# Designing a minibinder for a WXG100 protein

The target is a WXG100 family type VII secretion target from Lachnospiraceae.

Target sequence: MNDTEWMEEIIKYQSQLRIIDEEMQLLNKMLETAEGSLQEAWKGSNADLALDKLLQIKSRMKKTASAIEQVDGQLKGILQEQTTE

Starting minibinder: DDDDDEEDPNETPEEKKKRKKRKRQAKSIMRRLFKVFDLLAKLYGLIMKFKGLVENSKSLSKKELKKLRKLDKKIIKVFKRIAKHERKIFEIAQ

A model of the two together, with the target as the first chain:
Amino acid sequence: MNDTEWMEEIIKYQSQLRIIDEEMQLLNKMLETAEGSLQEAWKGSNADLALDKLLQIKSRMKKTASAIEQVDGQLKGILQEQTTE
Amino acid sequence: DDDDDEEDPNETPEEKKKRKKRKRQAKSIMRRLFKVFDLLAKLYGLIMKFKGLVENSKSLSKKELKKLRKLDKKIIKVFKRIAKHERKIFEIAQ
């Protein structure tokens, strides 16, 4: 009876994490476009600092997406265990 | 300011105005990049806390679900701030 309520919450968390993962991929593409525009418009040490920070942000986004995918896998396993127990 | 002295001879008033605008936009982009970097660290930490609660679990207690619910709300809030700053960076860079 109450098992369906918590399963619905877990499914909600999965859905929200997958949406975040998808949006992060779109944001990464937007950053790549902005990077190209900045290289065209801007020279000097400030440009180098901004481009370096963009690289660090892209790396951190990939790391976070990987963590989200691991959480998604754990939630999937929990839901499968409930249906077989 | 300092850029005027370096590129004066053949620059039109319109070109100088655009160059100064781009420089101000670059400073805004830099500020937002630092915020995004810090917010991504917070997001990663929240995701890892969420992972720790569900990791190696076959089922979740009501207490654990309450903690996950609070983490979920924080995750969404932080992510929305990241997305807002990144969209603004994109708009300025165009």

All structures and binding outcomes here are computed predictions, and none has been measured in an assay.

## The first helix and its neighbours

The first candidate makes the swaps A41G and I47V in the binder's first helix, and predicted binding is essentially unchanged. Position 41 only grazes target R60 as either alanine or glycine. V47 meets target A67 and I68 just as isoleucine does, so the lost methyl group seems dispensable. Neither swap is kept, and the starting sequence remains the best design so far.

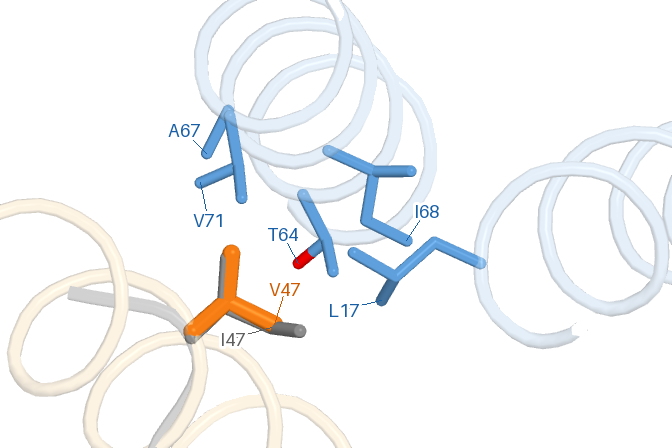
I47V near target A67 and I68, with the old side chain in gray, the new one in orange and target residues in blue. These views use one predicted model apiece and draw its polar contacts as dashes; the description keeps to bonds found in a majority of the models.

Combining I47F with L68A in the second helix is predicted to impair binding severely. F47 gives up target A67, retains I68 and reaches L17, I20 and T64, while the shortened A68 still touches target Y13. The ring may crowd the space between the target's helices, or alanine may cover Y13 too thinly. Both swaps are dropped.

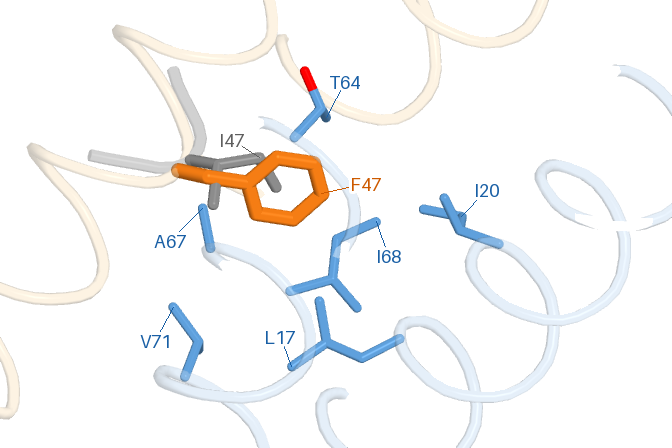
I47F among target L17, I20, T64, A67 and I68.

With L33M and L43W, both in the first helix, the design is far less likely to bind, by the model, and is discarded. M33 keeps target A50, L54 and I57 but loses K53. Where L43 meets only target T64, tryptophan also extends to I20, M24 and I68. Its bulk may wedge the helices apart, although the pair of swaps leaves the cause open. Touching more residues need not mean fitting better.

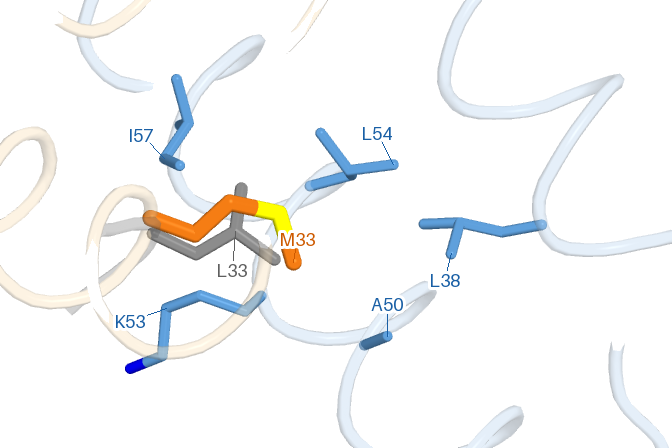
L33M beside target A50, K53, L54 and I57.

## The second helix and the flanks of the first

K51E with F79L makes no appreciable difference to predicted binding. In the first helix, E51 stays against target Q70 and V71 and adds a hydrogen bond to Q70. In the second, L79 keeps target I20 and E23 but no longer reaches M24 and L27. Either both swaps are tolerated or their effects cancel, and neither is carried forward.

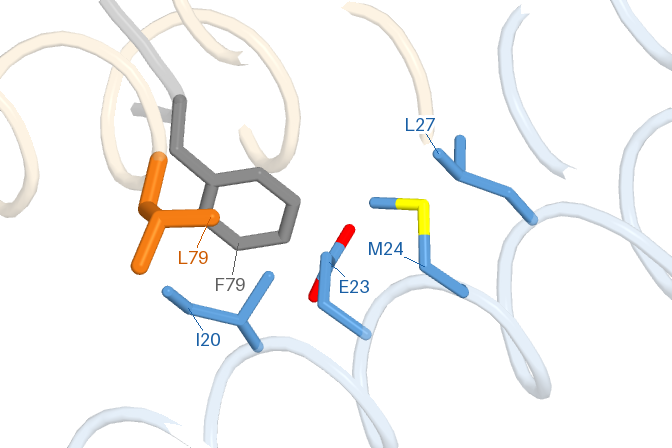
F79L facing target I20, E23, M24 and L27.

When F79L is paired with M30E, the model predicts a large impairment of binding. Binder M30, in the first helix, lies against target L49 and A50, whereas glutamate only brushes L49. L79 now holds only target I20. Since the previous candidate tolerates F79L, suspicion falls on E30, whose charge is probably costly beside a nonpolar patch. The starting design stays in place.

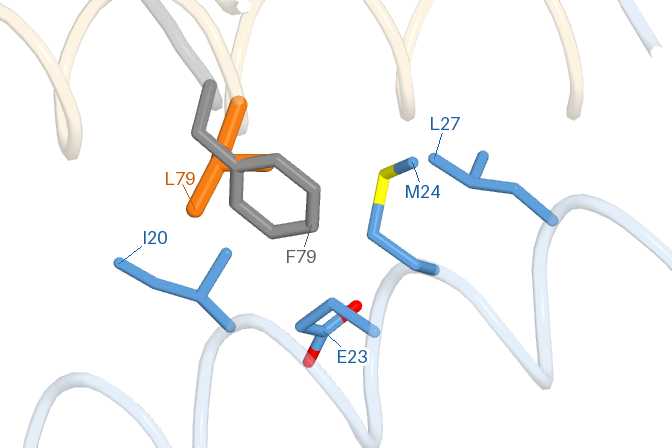
F79L, here accompanying M30E, near target I20, E23, M24 and L27.

The second-helix swaps R69F and I75M leave the design less likely to bind, by the model. F69 preserves a backbone hydrogen bond to target Y13 but cannot form arginine's salt bridge with target E9. M75 contacts target L17, where isoleucine only skims I20. The lost charge pair is a plausible cause, though the longer methionine could also fit poorly. Both are set aside.

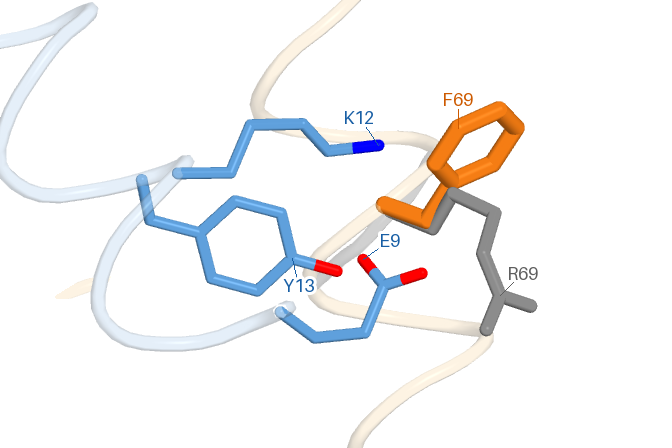
R69F near target E9, K12 and Y13.

F37Y in the first helix and D72M in the second are together predicted to improve binding. Y37 retains the ring's contacts with target K53, Q56, I57 and R60, and adds a hydrogen bond to R60 alongside the existing backbone one. D72 touches only target Y13, whereas methionine spreads across Y13, Q16 and L17. An uncharged, oily side chain probably suits that largely nonpolar surface better than a carboxylate, which is costly to strip of water. This candidate becomes the best design so far, and both swaps carry forward.

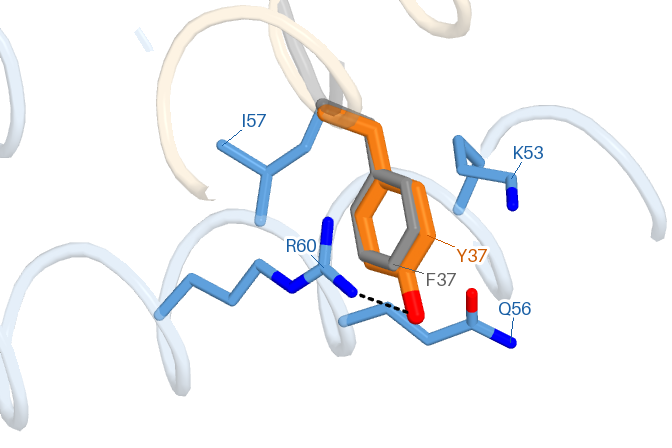
F37Y against target K53, Q56, I57 and R60.

## Along the first helix

Adding Q25L and S57Q leaves the design about as likely to bind as the best design so far, by the model. Early in the first helix, L25 settles against target W42, which glutamine hardly reaches. Position 57, in the loop between the binder's helices, remains at the fringe of target I78. The added hydrophobic contact brings no evident benefit, and the swaps are not kept.

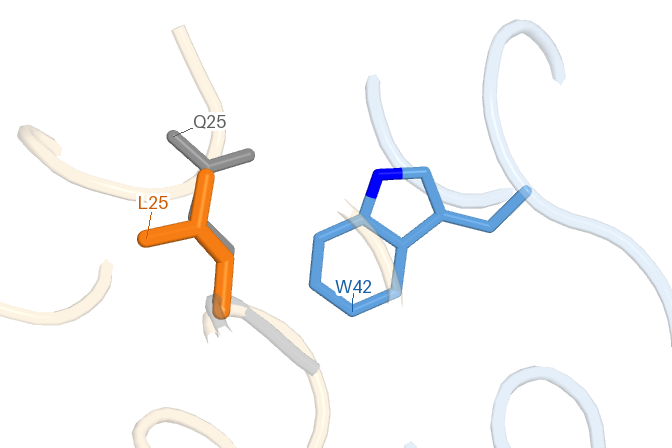
Q25L beside target W42.

M30V with K51I also leaves predicted binding level, and is not adopted. V30 preserves the contacts with target L49 and A50 and adds N46, suggesting that a small nonpolar residue can serve here. I51 meets target Q70 and V71 as lysine does, so a positive charge seems unnecessary at that position.

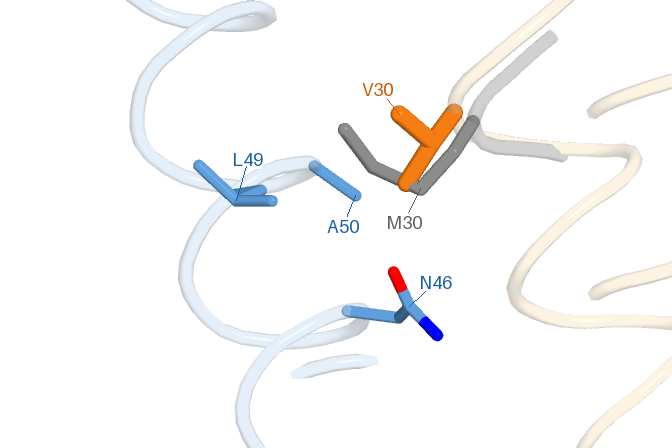
M30V near target N46, L49 and A50.

The next candidate combines F34Y with the reversal Y37F, and predicted binding holds steady. Either ring at position 34 rests against target K53. F37 gives up the extra hydrogen bond to target R60 but keeps its other contacts. This hints that D72M supplies much of the earlier gain, unless Y34 is compensating. The best design so far retains F34 and Y37.

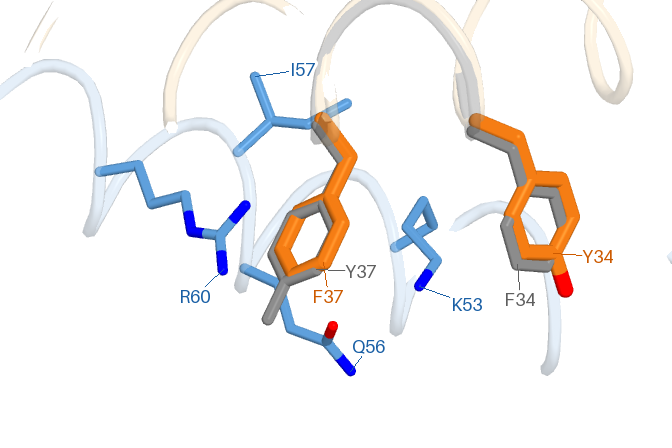
Y37F and F34Y alongside target K53, Q56, I57 and R60.

For L33I with M72L, the model sees no real change in binding. I33 contacts target A50, K53, L54 and I57, as leucine does, and in the second helix L72 covers target Y13, Q16 and L17, as methionine does. Both sites appear to accept a similar hydrophobic substitute. Neither swap is retained.

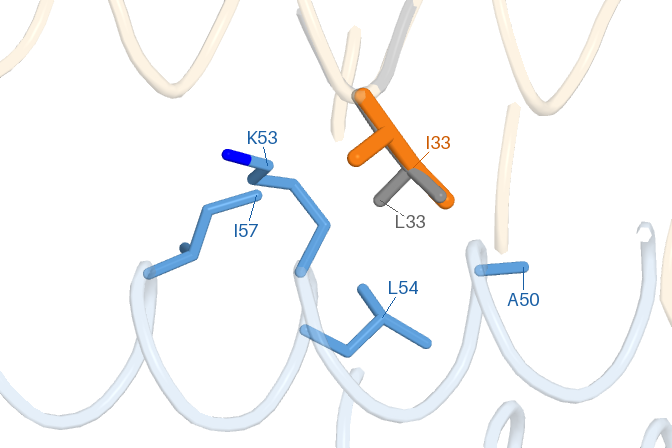
L33I against target A50, K53, L54 and I57.

L33A and L43D together neither improve nor impair predicted binding. A33 keeps only target K53, and D43 has no lasting contact in place of leucine's with target T64. Binder R22 gains target W42, and binder A26 and K27 gain target N46, which may offset the losses. The swaps are not kept, but their tolerance suggests that the earlier setback with L33M and L43W reflects poor fit more than a need for leucine.

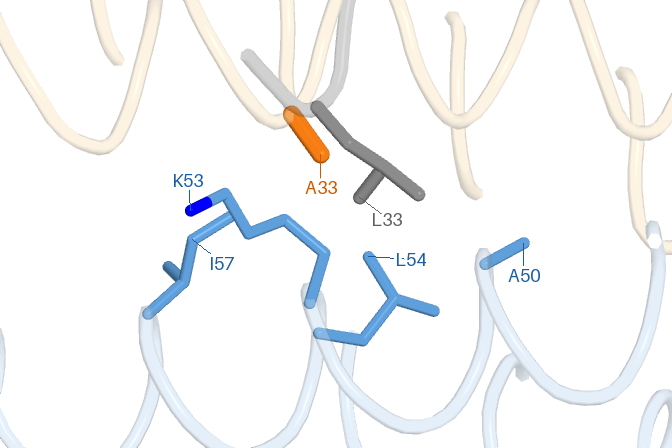
L33A facing target A50, K53, L54 and I57.

I47V returns with R87K, late in the second helix, and the design is no more or less likely to bind, by the model. V47 again holds target A67 and I68. K87 preserves arginine's charge and its contact with target M30, and also touches target L27. These conservative swaps apparently alter little and are left behind.

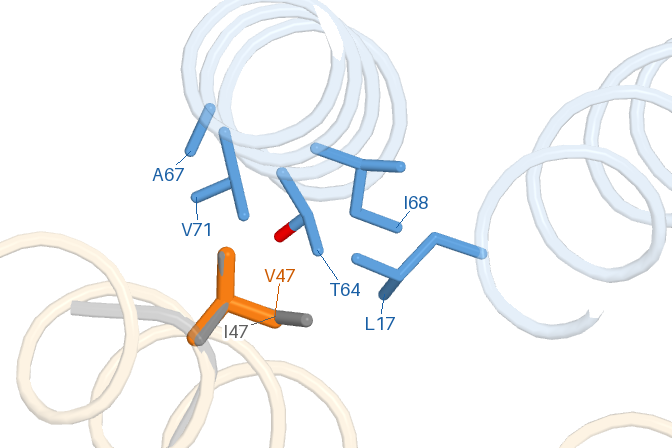
I47V among target L17, T64, A67, I68 and V71.

Predicted binding stays about the same with L33Q and F34I. Q33 loses target L54 but keeps A50, K53 and I57, and forms a hydrogen bond to the backbone of A50, which may help accommodate its polar tip. I34 loses the phenylalanine's contact with target K53, so that ring looks dispensable. The best design so far is unchanged.

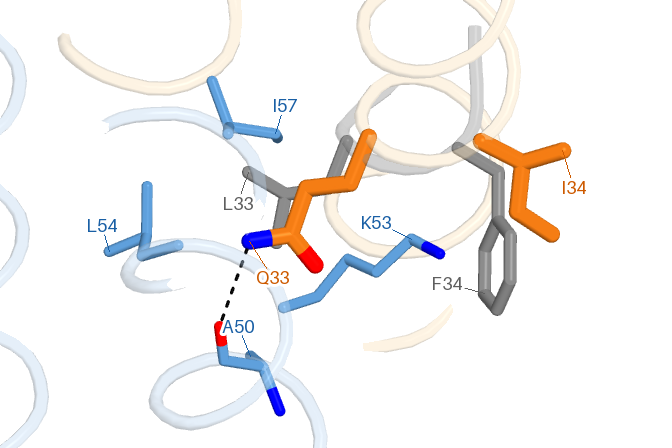
L33Q and F34I near target A50, K53, L54 and I57.

Pairing A26R with M30P has no clear effect on predicted binding, and the pair is not kept. R26 lies against target W42, as alanine does. P30 leaves target L49 and A50 and only brushes W42 and N46. Proline also tends to disrupt a helix, so the contacts do not explain this tolerance. It does suggest that E30's apparent cost comes from its charge more than from lost packing.

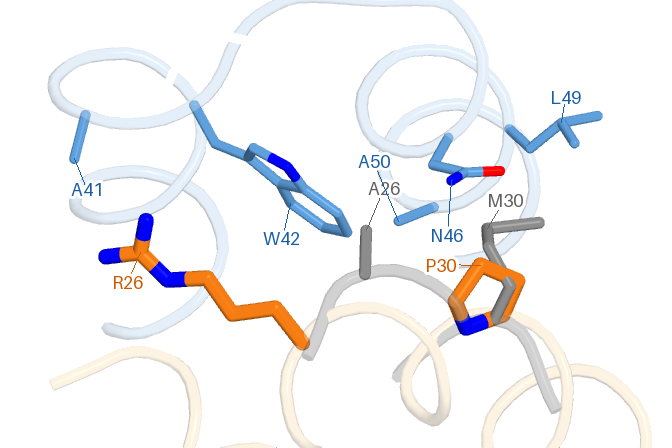
M30P and A26R near target A41, W42, N46, L49 and A50.

## Where the binder turns

With V54I at the end of the first helix and M72V in the second, the likelihood of binding is much the same, by the model. I54 keeps valine's partners, target Q74 and L75. V72 holds target Y13 and Q16 but lets go of L17, which binder F50 picks up. Methionine, leucine and valine all serve at position 72, so nonpolar character may matter more than length. Neither swap carries forward.

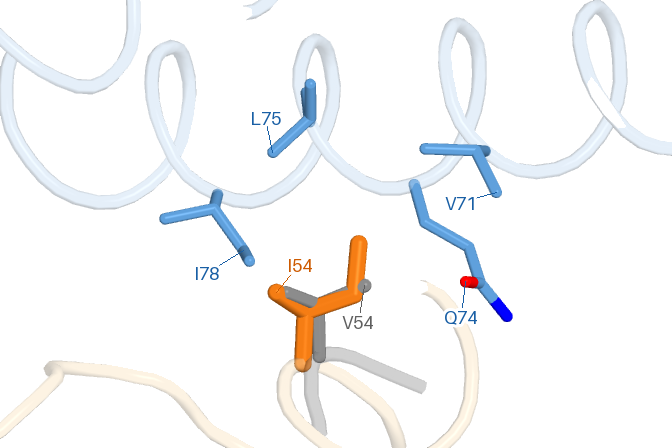
V54I near target V71, Q74, L75 and I78.

F50M with I75A produces no meaningful shift in predicted binding. Late in the first helix, F50 spans target Y13, V71 and L75, while methionine keeps only V71. A75 loses isoleucine's faint contact with target I20. Binder L65 and R69 gain contacts with target E9 and Y13 respectively, perhaps making up the difference. The swaps are passed over.

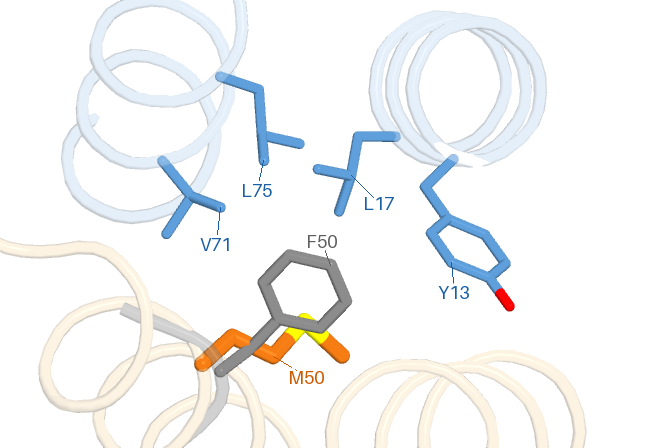
F50M among target Y13, L17, V71 and L75.

K51N and R87I likewise leave predicted binding where it is. N51 still meets target Q70 and V71, and I87 still meets target M30. Both swaps remove a positive charge while preserving contact, which suggests that neither site depends on that charge. They are not adopted.

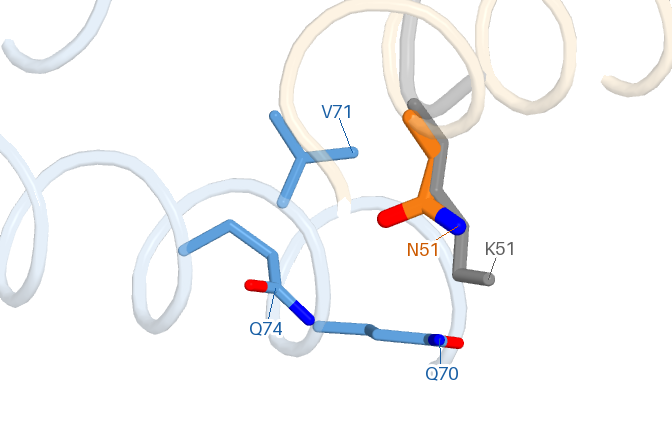
K51N beside target Q70, V71 and Q74.

## Around the target's W42 loop

A26R combined with A41G makes the design more likely to bind, by the model. R26 keeps the contact with target W42 and now forms a hydrogen bond to the backbone of target A41. Binder G41, like the alanine it replaces, only grazes target R60. Binder I29 leaves W42, while D2 in the binder's acidic tail gains a hydrogen bond to W42 and contacts with W42 and K43.

A firmer hold on this loop may explain the gain. However, each swap has already appeared in a neutral pair, so neither can take the credit alone. Both are kept.

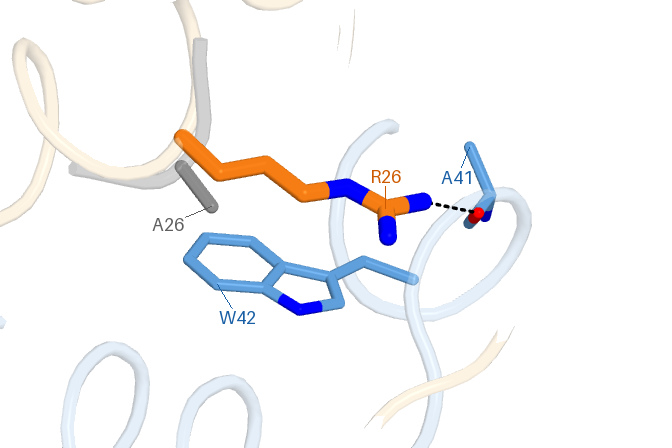
A26R beside target A41 and W42.

## The complex as a whole

This candidate is the best design overall. It carries A26R, F37Y, A41G and D72M, and by the model it is far more likely to bind than the starting design, with a confidently predicted interface.

Final minibinder: DDDDDEEDPNETPEEKKKRKKRKRQRKSIMRRLFKVYDLLGKLYGLIMKFKGLVENSKSLSKKELKKLRKLMKKIIKVFKRIAKHERKIFEIAQ

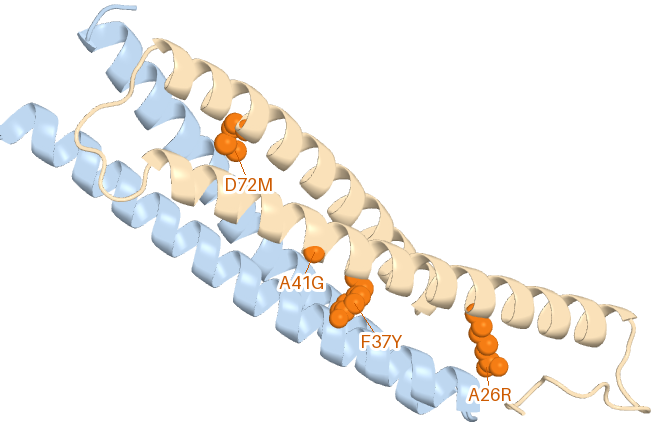
The whole final complex, with the target in pale blue, the binder in pale orange and side chains that differ from the start as orange spheres.

## What this target wants from a binder

The predictions favor a long, mostly nonpolar face spread over two helices. On the binder's first helix, M30, L33, Y37, L40, Y44, I47, F50 and V54 follow the target from L49 to L75. On the second, L68, M72, F79 and F90 follow it from Y13 to T33. Binder L40, Y44 and F90 are never varied, so their roles rest on the modelled contacts alone.

The best-supported preference is for a nonpolar residue in place of aspartate at binder position 72, facing target Y13 and Q16. Either tyrosine or phenylalanine serves at 37, and isoleucine or valine at 47. Polar contacts appear useful toward the ends of the interface, where binder R69 pairs with target E9, and binder R26, in a design that also has G41, joins the acidic tail at the target's W42 loop. Binder positions 33, 34, 51 and 87 accept varied side chains.

The predictions argue against glutamate at binder position 30 and, less certainly, against large rings at 43 and 47, alanine at 68, methionine at 33 or 75, and loss of the arginine at 69. Each of these is tested only alongside another swap. Overall, the model favors side chains that match the local chemistry and the available space over those that simply touch more of the target.